A nanobody on an HxlR-type helix-turn-helix domain

The target is an HTH hxlR-type domain-containing protein from an unclassified member of the Candidatus Micrarchaeota, and the sequence used here may be one domain of it. Domains of this family are typically found in DNA-binding transcription regulators. The binder is a nanobody, a single antibody domain that makes contact mainly through three loops, CDR1, CDR2 and CDR3. The structures are computed models, and whether each change helps, harms or leaves binding alone is likewise a computed judgment, not a measurement.

Target sequence: MLGNNKWRLLQEISRLYVPDILEALQNKPMRFTDLKKICKSQKTLTQRLHSLEDCGMVTTEVHKEKKQKVTVLYTLTQKGKSAIEIAQNVTKLS
Starting nanobody: QVQLQESGGGLVQAGGSLRLSCAASGSISRDNIMGWYRQAPGKEREQVAGIFRRTTTYYADSVKGRFTISRDNDTVYLQMNSLKPEDTAVYYCAAFEREGSSGTYEVKYWGQGTQVTVSS

Modelled complex:
């Protein structure tokens, strides 16, 4: 988790790949493999998703399948939706 | 290779409680699901509960509100309250892994099972 400064959430949103991940999740819940199209390093993607979960912008859903299989989908929380809307507004300033 | 060891099964009166534990040995992926299944005689093995990493849980409709899954590192627990005779079964710990690079997880490891018997 980032330090105890007032800019922590902004710093999280600004990390490489994070705005694109949040935009993808803005459209629909996504699997890990869908998000790998944005962030091809499995290690980096895992680190980004864990950080986004820790700061409350992303959560998961588990959907039961047949034959002892489940699907995990990443989805935005209300905090995550607000965060990406703010970031998108910032891009309009350029 | 991962080995799963269940404990905590036994005989209990209806309305009682039991707490199952499952300890994993070996290396399990950090992005895994652990869970509990059960199988009564003559029936198919059915999912009871699962937990993704440490936070996201899911339950069979038949146990919601009565059972609670939790996890501490590579140990998963099932707190079973308000037990009914219908809960009588062999309970199996399961560990899932992600199937390749997909978003689908499949059970990869099973424990040997622990008997839970709920009497009237």
């Amino acid at each position: 988790m980032l330090g105890n400064n007032k800019w922590r959430l902004l710093q999280e949103i600004s990390r490489l790949y994070v705005p694109d991940i949040l935009e993808a999740l803005q459209n629909k819940p996504m699997r890990f493999t869908d998000l790998k199209k944005i962030c091809k390093s499995q290690k980096t993607l895992t680190q980004r998703l864990h950080s986004l979960e820790d700061c409350g912008m992303v959560t998961t859903e588990v959907h039961k399948e047949k034959k002892q299989k489940v699907t995990v989908l990443y989805t935005l929380t209300q905090k995550g939706k607000s965060a990406i809307e703010i970031a998108q507004n910032v891009t309009k300033l350029s | 290779q991962v080995q799963l060891q269940e404990s905590g099964g036994g005989l209990v009166q209806a309305g009682g409680s039991l707490r199952l534990s499952c300890a994993a040995s070996g290396s399990i992926s950090r992005d895994n699901i652990m869970g509990w299944y059960r199988q009564a005689p003559g029936k198919e093995r059915e999912q009871v509960a699962g937990i993704f990493r440490r936070t996201t849980t899911y339950y069979a409709d038949s146990v919601k509100g009565r059972f609670t899954i939790s996890r501490d590192n590579d140990t998963v627990y099932l707190q079973m309250n308000s037990l009914k005779p219908e809960d009588t079964a062999v309970y199996y710990c399961a560990a899932f892994e992600r199937e390749g690079s997909s978003g689908t997880y499949e059970v990869k490891y099973w424990g040997q099972g622990t008997q839970v018997t709920v009497s009237s």

Residues are numbered sequentially along each chain, not by an antibody scheme. The site on the target joins a helical face to a pair of strands. The helices offer F32, T33, Q42, T46, H50, E53 and D54, and the strands offer T60, V62, K64, K69, V70, T71, V72 and Y74, with R31 and Q68 in loops. The surface is therefore mixed: a valine-rich strand patch, an exposed phenylalanine, an acidic pair at E53 and D54, and basic side chains at K64 and K69. In the starting model, CDR2 covers the strands and reaches E53, while CDR3 runs along V70 and V72 towards F32. Each step below edits the best design so far, called the parent.

The first step makes three edits, R53S in CDR2 and Y105I and E106D in CDR3. In the parent, R53 lies against the target's H50 and forms a salt bridge with E53, Y105 pairs backbone to backbone with V70 and covers V72, and E106 rests on K69. Engineered into the parent, the three edits together are predicted to loosen binding to the target by a wide margin. S53 now hydrogen-bonds to E53 and T60, I105 keeps the backbone pairing but sits on V70 instead of V72, and D106 stays on K69. Losing the positive charge opposite E53 may contribute, but the edits are not separated. The parent stays as it was.

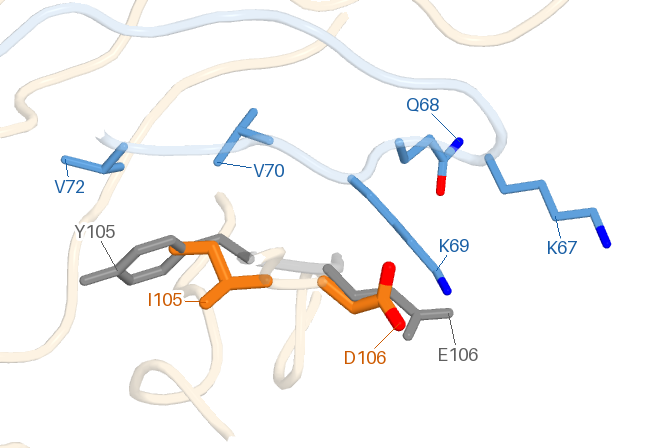
Y105I and E106D beside target residues K69, V70 and V72, with the old side chains in gray, the new ones in orange and the target's in blue. These views use one predicted model apiece and draw its polar contacts as dashes; the text goes by what most predictions agree on, which may be fewer bonds.

The next step is a single edit in CDR2, Y58W. Y58 lies over V62, K64 and V70 on the target's strands. Here is what Y58W does to this binder: by prediction, it leaves affinity about the same. W58 holds on to V62 but no longer reaches K64 or V70. One large aromatic side chain replaces another, which probably explains why so little changes. The edit is not carried forward.

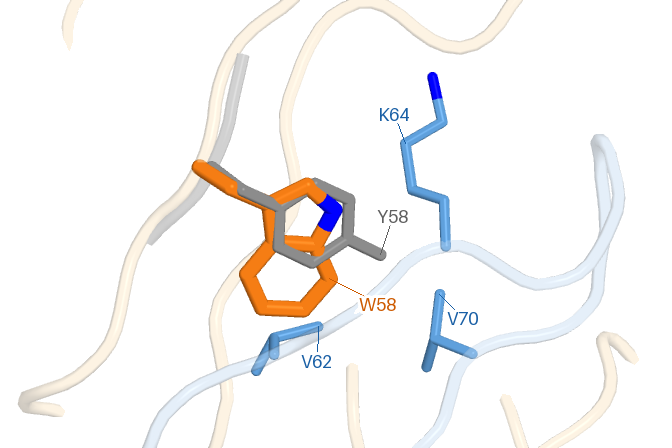
Y58W beside target residues V62, K64 and V70.

Three edits follow: Y58L in CDR2, with R98Y and S101W in CDR3. Y58 has the strand contacts just described, R98 rests on the target's F32, and the backbone of S101 hydrogen-bonds to T33. Computationally, the binder carrying Y58L, R98Y and S101W binds comparably to the parent. L58 keeps V62 and K64, Y98 touches F32 and T33 and hydrogen-bonds to the backbone of T33, and W101 finds no lasting partner. The binder's G103 also loses its backbone pairing with V72. Gains at 98 may offset losses elsewhere, though the set cannot be split. The parent is kept.

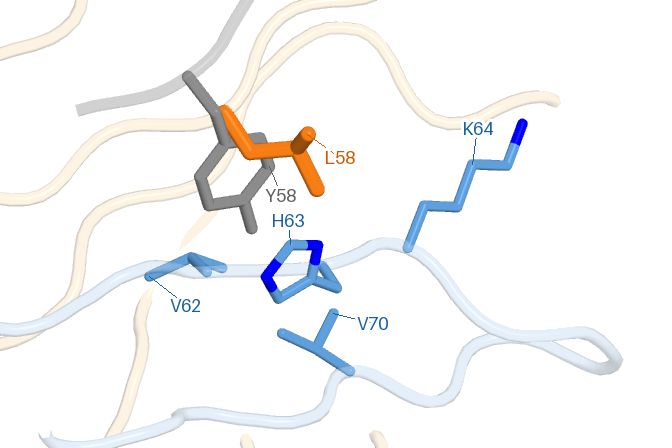
Y58L beside target residues V62, K64 and V70.

This step combines D31P in CDR1, Y59R in CDR2 and Y105R in CDR3. D31 hydrogen-bonds to the target's H50, Y59 makes only slight contact with K64, and Y105 pairs with V70 and covers V72. Engineered into the parent, the trio is predicted to loosen binding to the target. P31 and R59 have no steady contact, while R105 keeps both the backbone pairing and V72. Proline cannot replace the aspartate's polar contact, and R59 brings positive charge near a lysine. Either could matter, but the step does not say which. The parent stands.

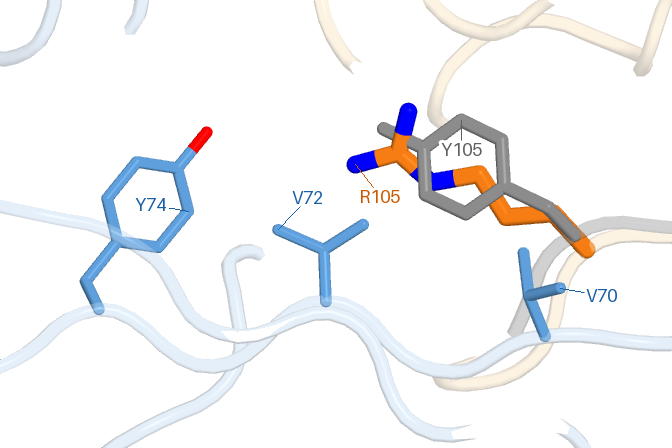
Y105R beside target residues V70, V72 and Y74.

Next comes S102T, a small edit in CDR3, where S102 only grazes the target's T33. Here is what S102T does to this binder: it is predicted to raise affinity. The backbone of T102 now hydrogen-bonds to R31, and T56 of the binder gains contact with V62. Against that, E99 loses its salt bridge with K69, and the backbone bonds from S101 to T33 and from G103 to V72 disappear. The contacts alone do not account for the gain. S102T is carried forward, and the design with it becomes the parent.

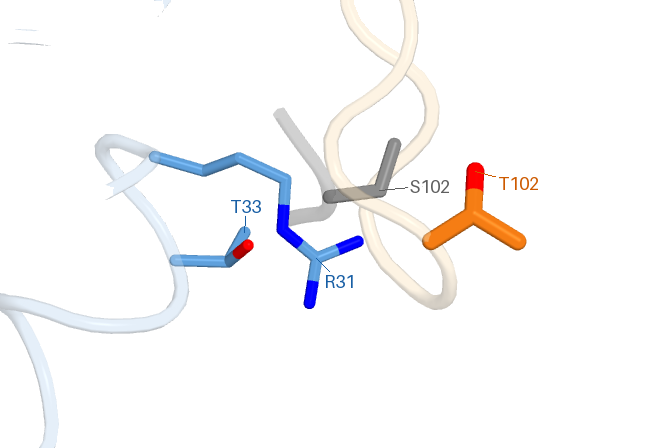
S102T beside target residues R31 and T33.

Three edits are then made to this new parent: F52W in CDR2, and G100H and S101G in CDR3. F52 covers the target's T60 and V72, G100 lies close to T33 with little real contact, and S101 now has no steady partner. Computationally, the binder carrying all three is predicted to bind unfavorably compared with the parent. W52 keeps T60 and V72, H100 and G101 touch nothing lasting, and E99 regains its salt bridge with K69. The listed contacts give no clear reason for the loss, and it cannot be assigned to one edit. None is kept.

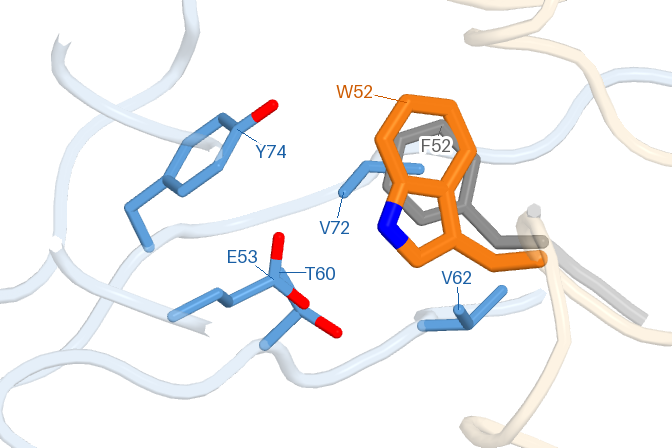
F52W beside target residues T60, V62 and V72.

Y58W now returns by itself, on the parent that carries S102T. Y58 again covers V62, K64 and V70. Engineered into the parent, the Y58W edit is predicted to preserve binding to the target. This time W58 holds all three residues, while I33 in CDR1 lets go of V70. As before, the likely reason is that both side chains are large and aromatic, so either can cover this patch. The parent does not change.

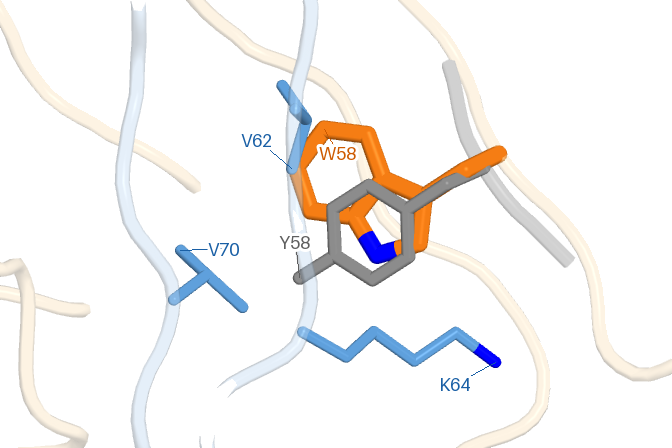
Y58W on the S102T parent, beside target residues V62, K64 and V70.

The following edit is G103S in CDR3, where G103 has only a passing contact with the target's T33. Here is what G103S does to this binder: it is predicted to lower affinity. S103 itself gains much, touching R31, hydrogen-bonding to T33 and to the backbones of F32 and T33, and pairing through its own backbone with V72. But D31 loses H50, I33 loses V70, and the backbone of T102 loses R31. The new polar contacts may come at the expense of these others. The edit is dropped.

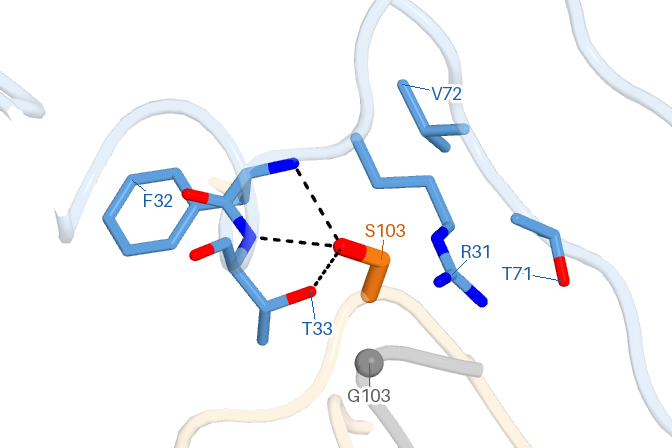
G103S beside target residues R31, F32, T33 and V72.

Y105Q is tested next. In this parent, Y105 of CDR3 pairs backbone to backbone with V70 and lies over both V70 and V72. Computationally, the binder carrying Y105Q is predicted to bind comparably to the parent. Q105 keeps the backbone pairing but gives up the side-chain contact with both valines. Elsewhere, R98 leaves F32 and E99 moves onto it. Glutamine is polar but uncharged, which may make the loss of the ring tolerable here. The parent is unchanged.

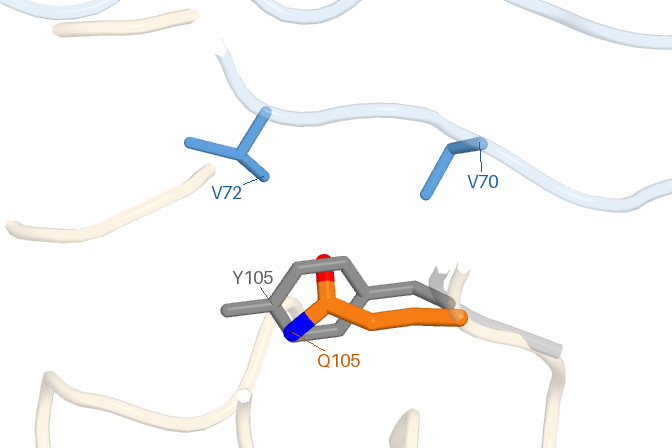
Y105Q beside target residues V70 and V72.

Another trio follows: F52L and T55S in CDR2, and F96Y in CDR3. F52 covers T60 and V72, T55 hydrogen-bonds to the target's E53, and F96 rests on V70. Engineered into the parent, these edits together are predicted to loosen binding to the target. L52 and Y96 keep their partners, but S55 loses E53, and T56 loses V62. The lost polar contact with E53 is one possible cause, and the smaller side chain at 52 is another. All three edits are set aside.

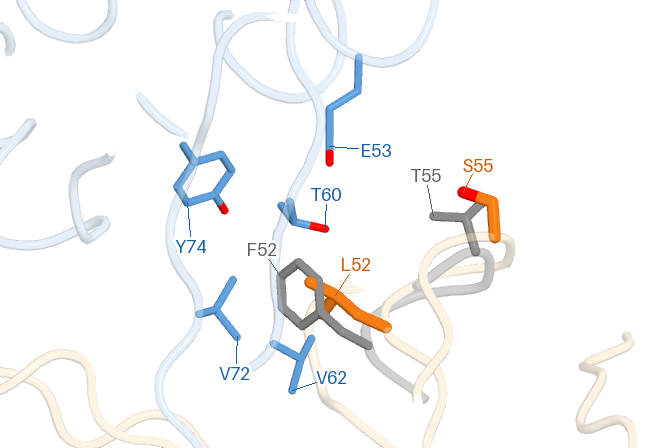
F52L and T55S beside target residues E53, T60 and V72.

F96Y is then tried alone, with F96 again lying on the target's V70. Here is what F96Y does to this binder: by prediction, it keeps affinity about unchanged. Y96 rests on V70 just as the phenylalanine does. The aromatic ring is retained, and the added hydroxyl finds no listed partner, which fits a neutral result. It also makes F96Y an unlikely main cause of the previous loss. The parent stays.

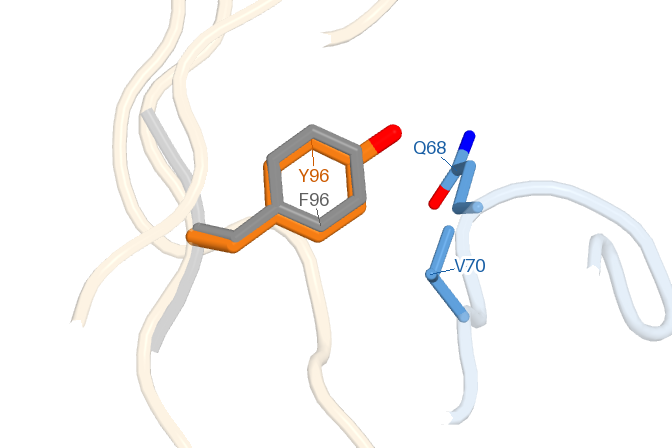
F96Y beside target residues Q68 and V70.

V107Y comes next, near the end of CDR3, where V107 sits against the target's Q68. Computationally, the binder carrying V107Y is predicted to bind far less favorably than the parent. Y107 still touches Q68, so the contacts do not explain so large a drop. Tyrosine is much bulkier than valine, and the space here may not suit it. The edit is rejected.

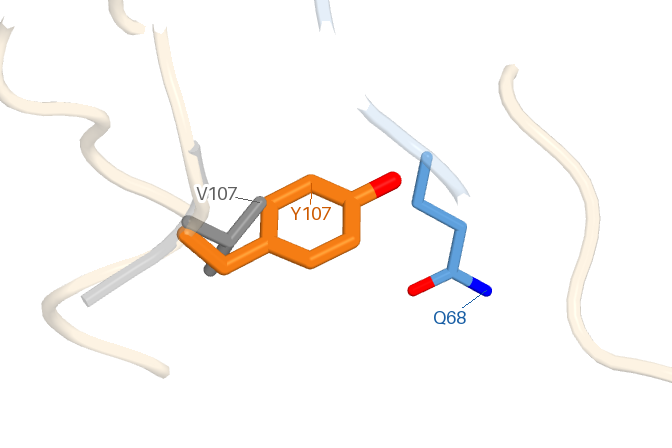
V107Y beside target residue Q68.

F52L now appears without companions. F52 in CDR2 covers the target's T60 and V72. Engineered into the parent, the F52L edit is predicted to loosen binding to the target. L52 still reaches T60 and V72, and R53 even gains a salt bridge with D54, but T56 loses V62. Leucine is smaller than phenylalanine and has no ring, so it probably covers the strands less well. This edit alone could account for the loss seen when it was joined to T55S and F96Y. The parent is retained.

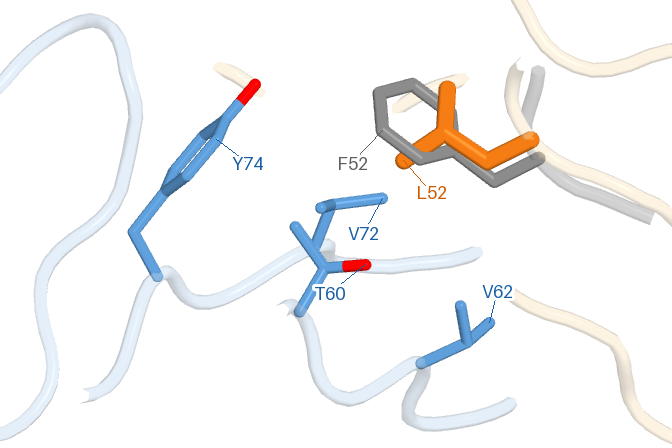
F52L beside target residues T60, V62 and V72.

R98L is the next edit, in CDR3, where R98 rests on the target's F32. Here is what R98L does to this binder: it is predicted to raise affinity. L98 stays on F32, and no other listed contact changes. The likely reason is character rather than reach, since a nonpolar side chain suits a phenylalanine better than a charged one does. R98L is carried forward, so the parent now holds S102T and R98L.

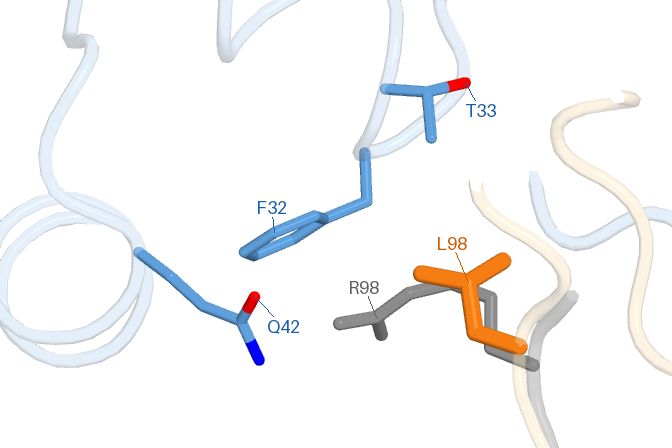
R98L beside target residues F32, T33 and Q42.

Position 105 is edited again, with Y105K. Y105 pairs with V70 through its backbone and covers V70 and V72. Computationally, the binder carrying Y105K is predicted to bind far less favorably than the parent. K105 keeps the backbone pairing and V72 but leaves V70, while I33 loses V70 and L98 loses F32. A positive charge set among valines is a plausible cause, and it fits the easier passage of uncharged glutamine at this position. The parent remains.

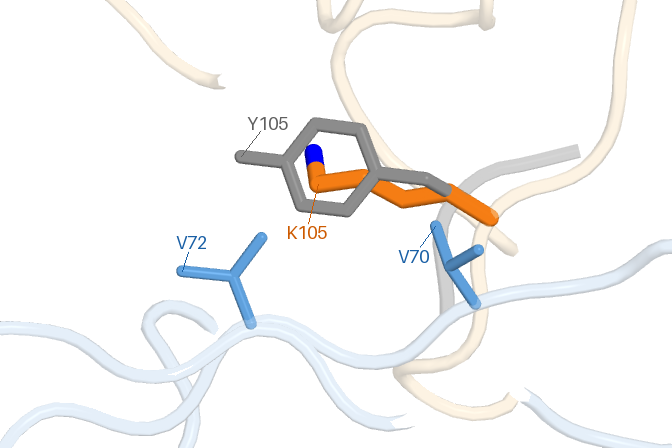
Y105K beside target residues V70 and V72.

Three edits come together next: F52W and Y58W in CDR2, and G100M in CDR3. F52 covers T60 and V72, Y58 covers V62, K64 and V70, and G100 scarcely meets T33. Engineered into the parent, the three are predicted to tighten binding to the target. W52 hydrogen-bonds to T60 and spreads over T60, V62 and V72, W58 keeps its three partners, and M100 reaches F32 and Q42. R53 loses H50, and T56 loses its hydrogen bond to T60. The added nonpolar surface probably helps. Y58W was neutral alone on earlier parents, but F52W and G100M are not separated. All three are carried forward.

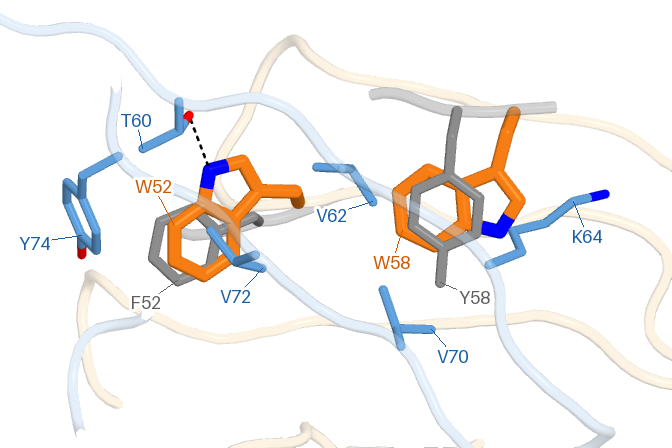
F52W and Y58W beside target residues T60, V62, K64, V70 and V72.

T102E revisits the CDR3 position where the backbone of T102 hydrogen-bonds to the target's R31. Here is what T102E does to this binder: by prediction, it leaves affinity about the same. E102 keeps that backbone bond and adds a salt bridge with K69. The opposite charges match, but E106 of the binder already serves K69, so the new bridge may add little. The edit is not adopted.

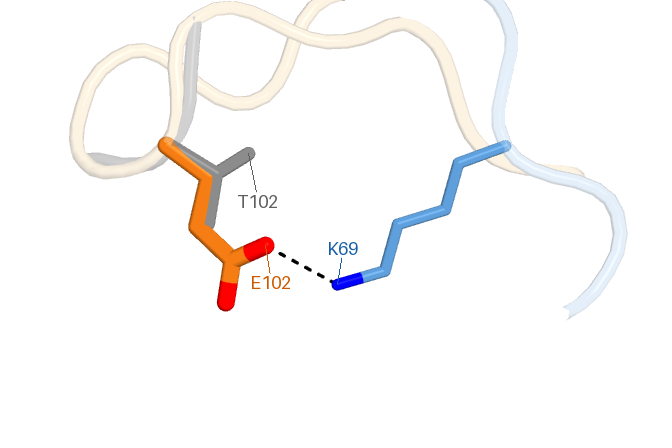
T102E beside target residue K69.

This step joins D31S in CDR1 with T104S and Y105Q in CDR3. D31 hydrogen-bonds to H50 and lies against it, T104 lightly meets K69, V70 and T71, and Y105 pairs with V70 and covers V70 and V72. Computationally, the binder carrying the three edits is predicted to bind far less favorably than the parent. S31 loses H50 entirely, S104 gains hydrogen bonds to E65 and T71, and Q105 keeps V70 but not V72. Y105Q was neutral alone on an earlier parent, so the loss of D31 is a reasonable suspect, though not an isolated one. The parent stands.

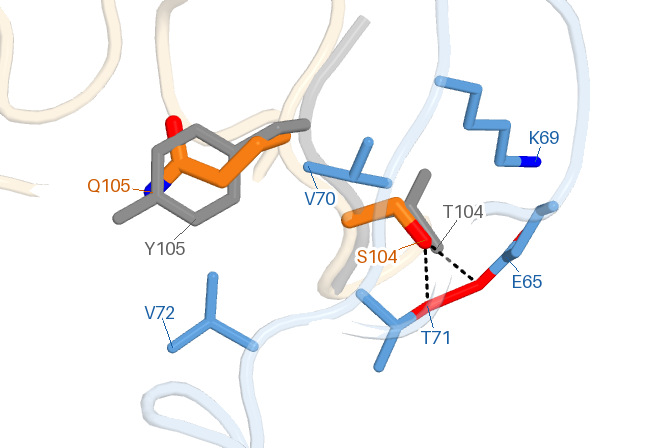
T104S and Y105Q beside target residues E65, K69, V70, T71 and V72.

The best design overall is therefore the one carrying S102T, R98L, F52W, Y58W and G100M, and it is predicted to bind far better than the starting nanobody.

Final nanobody: QVQLQESGGGLVQAGGSLRLSCAASGSISRDNIMGWYRQAPGKEREQVAGIWRRTTTWYADSVKGRFTISRDNDTVYLQMNSLKPEDTAVYYCAAFELEMSTGTYEVKYWGQGTQVTVSS

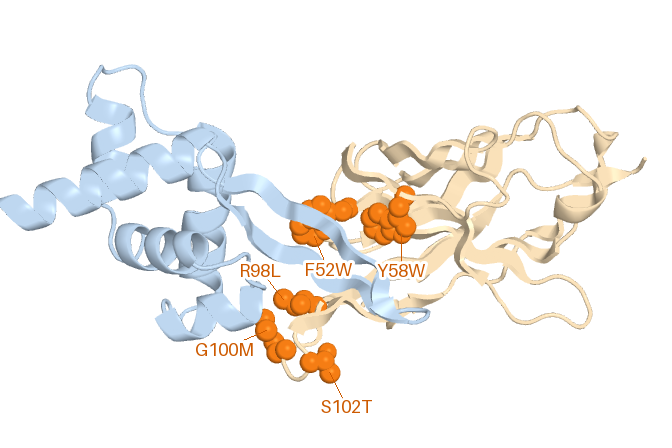
The whole final complex, with the target in pale blue, the binder in pale orange and the side chains that differ from the start shown as orange spheres.

What this target wants, as far as the predictions go, is a broad nonpolar cover over its strands, with charges kept to the edges. Positions 52 and 58 carry that cover over T60, V62, K64, V70 and V72. The predictions favor a large aromatic at 52, where leucine costs affinity; tryptophan there appears in both a losing and a winning set, so its own effect is open. At 58, tyrosine and tryptophan look interchangeable. An aromatic at 96 suits V70, with or without a hydroxyl.

Towards the helices, F32 favors a nonpolar partner, and leucine at 98 is the clearest case. Methionine at 100 may add to it, but was seen only in company. Threonine at 102 is favored over serine for reasons the contacts leave unclear.

At the edges, the models pair R53 with E53, R30 with D54, D31 with H50 and E106 with K69. Sets that removed R53 or D31 were predicted to lose affinity, so keeping both is prudent, though neither was tested alone. At 105, tyrosine is the safe choice and lysine the one to avoid, while glutamine was tolerated by itself. The predictions also advise against serine at 103 and tyrosine at 107. A new contact is no guarantee of a gain: S103 made several and still lost ground.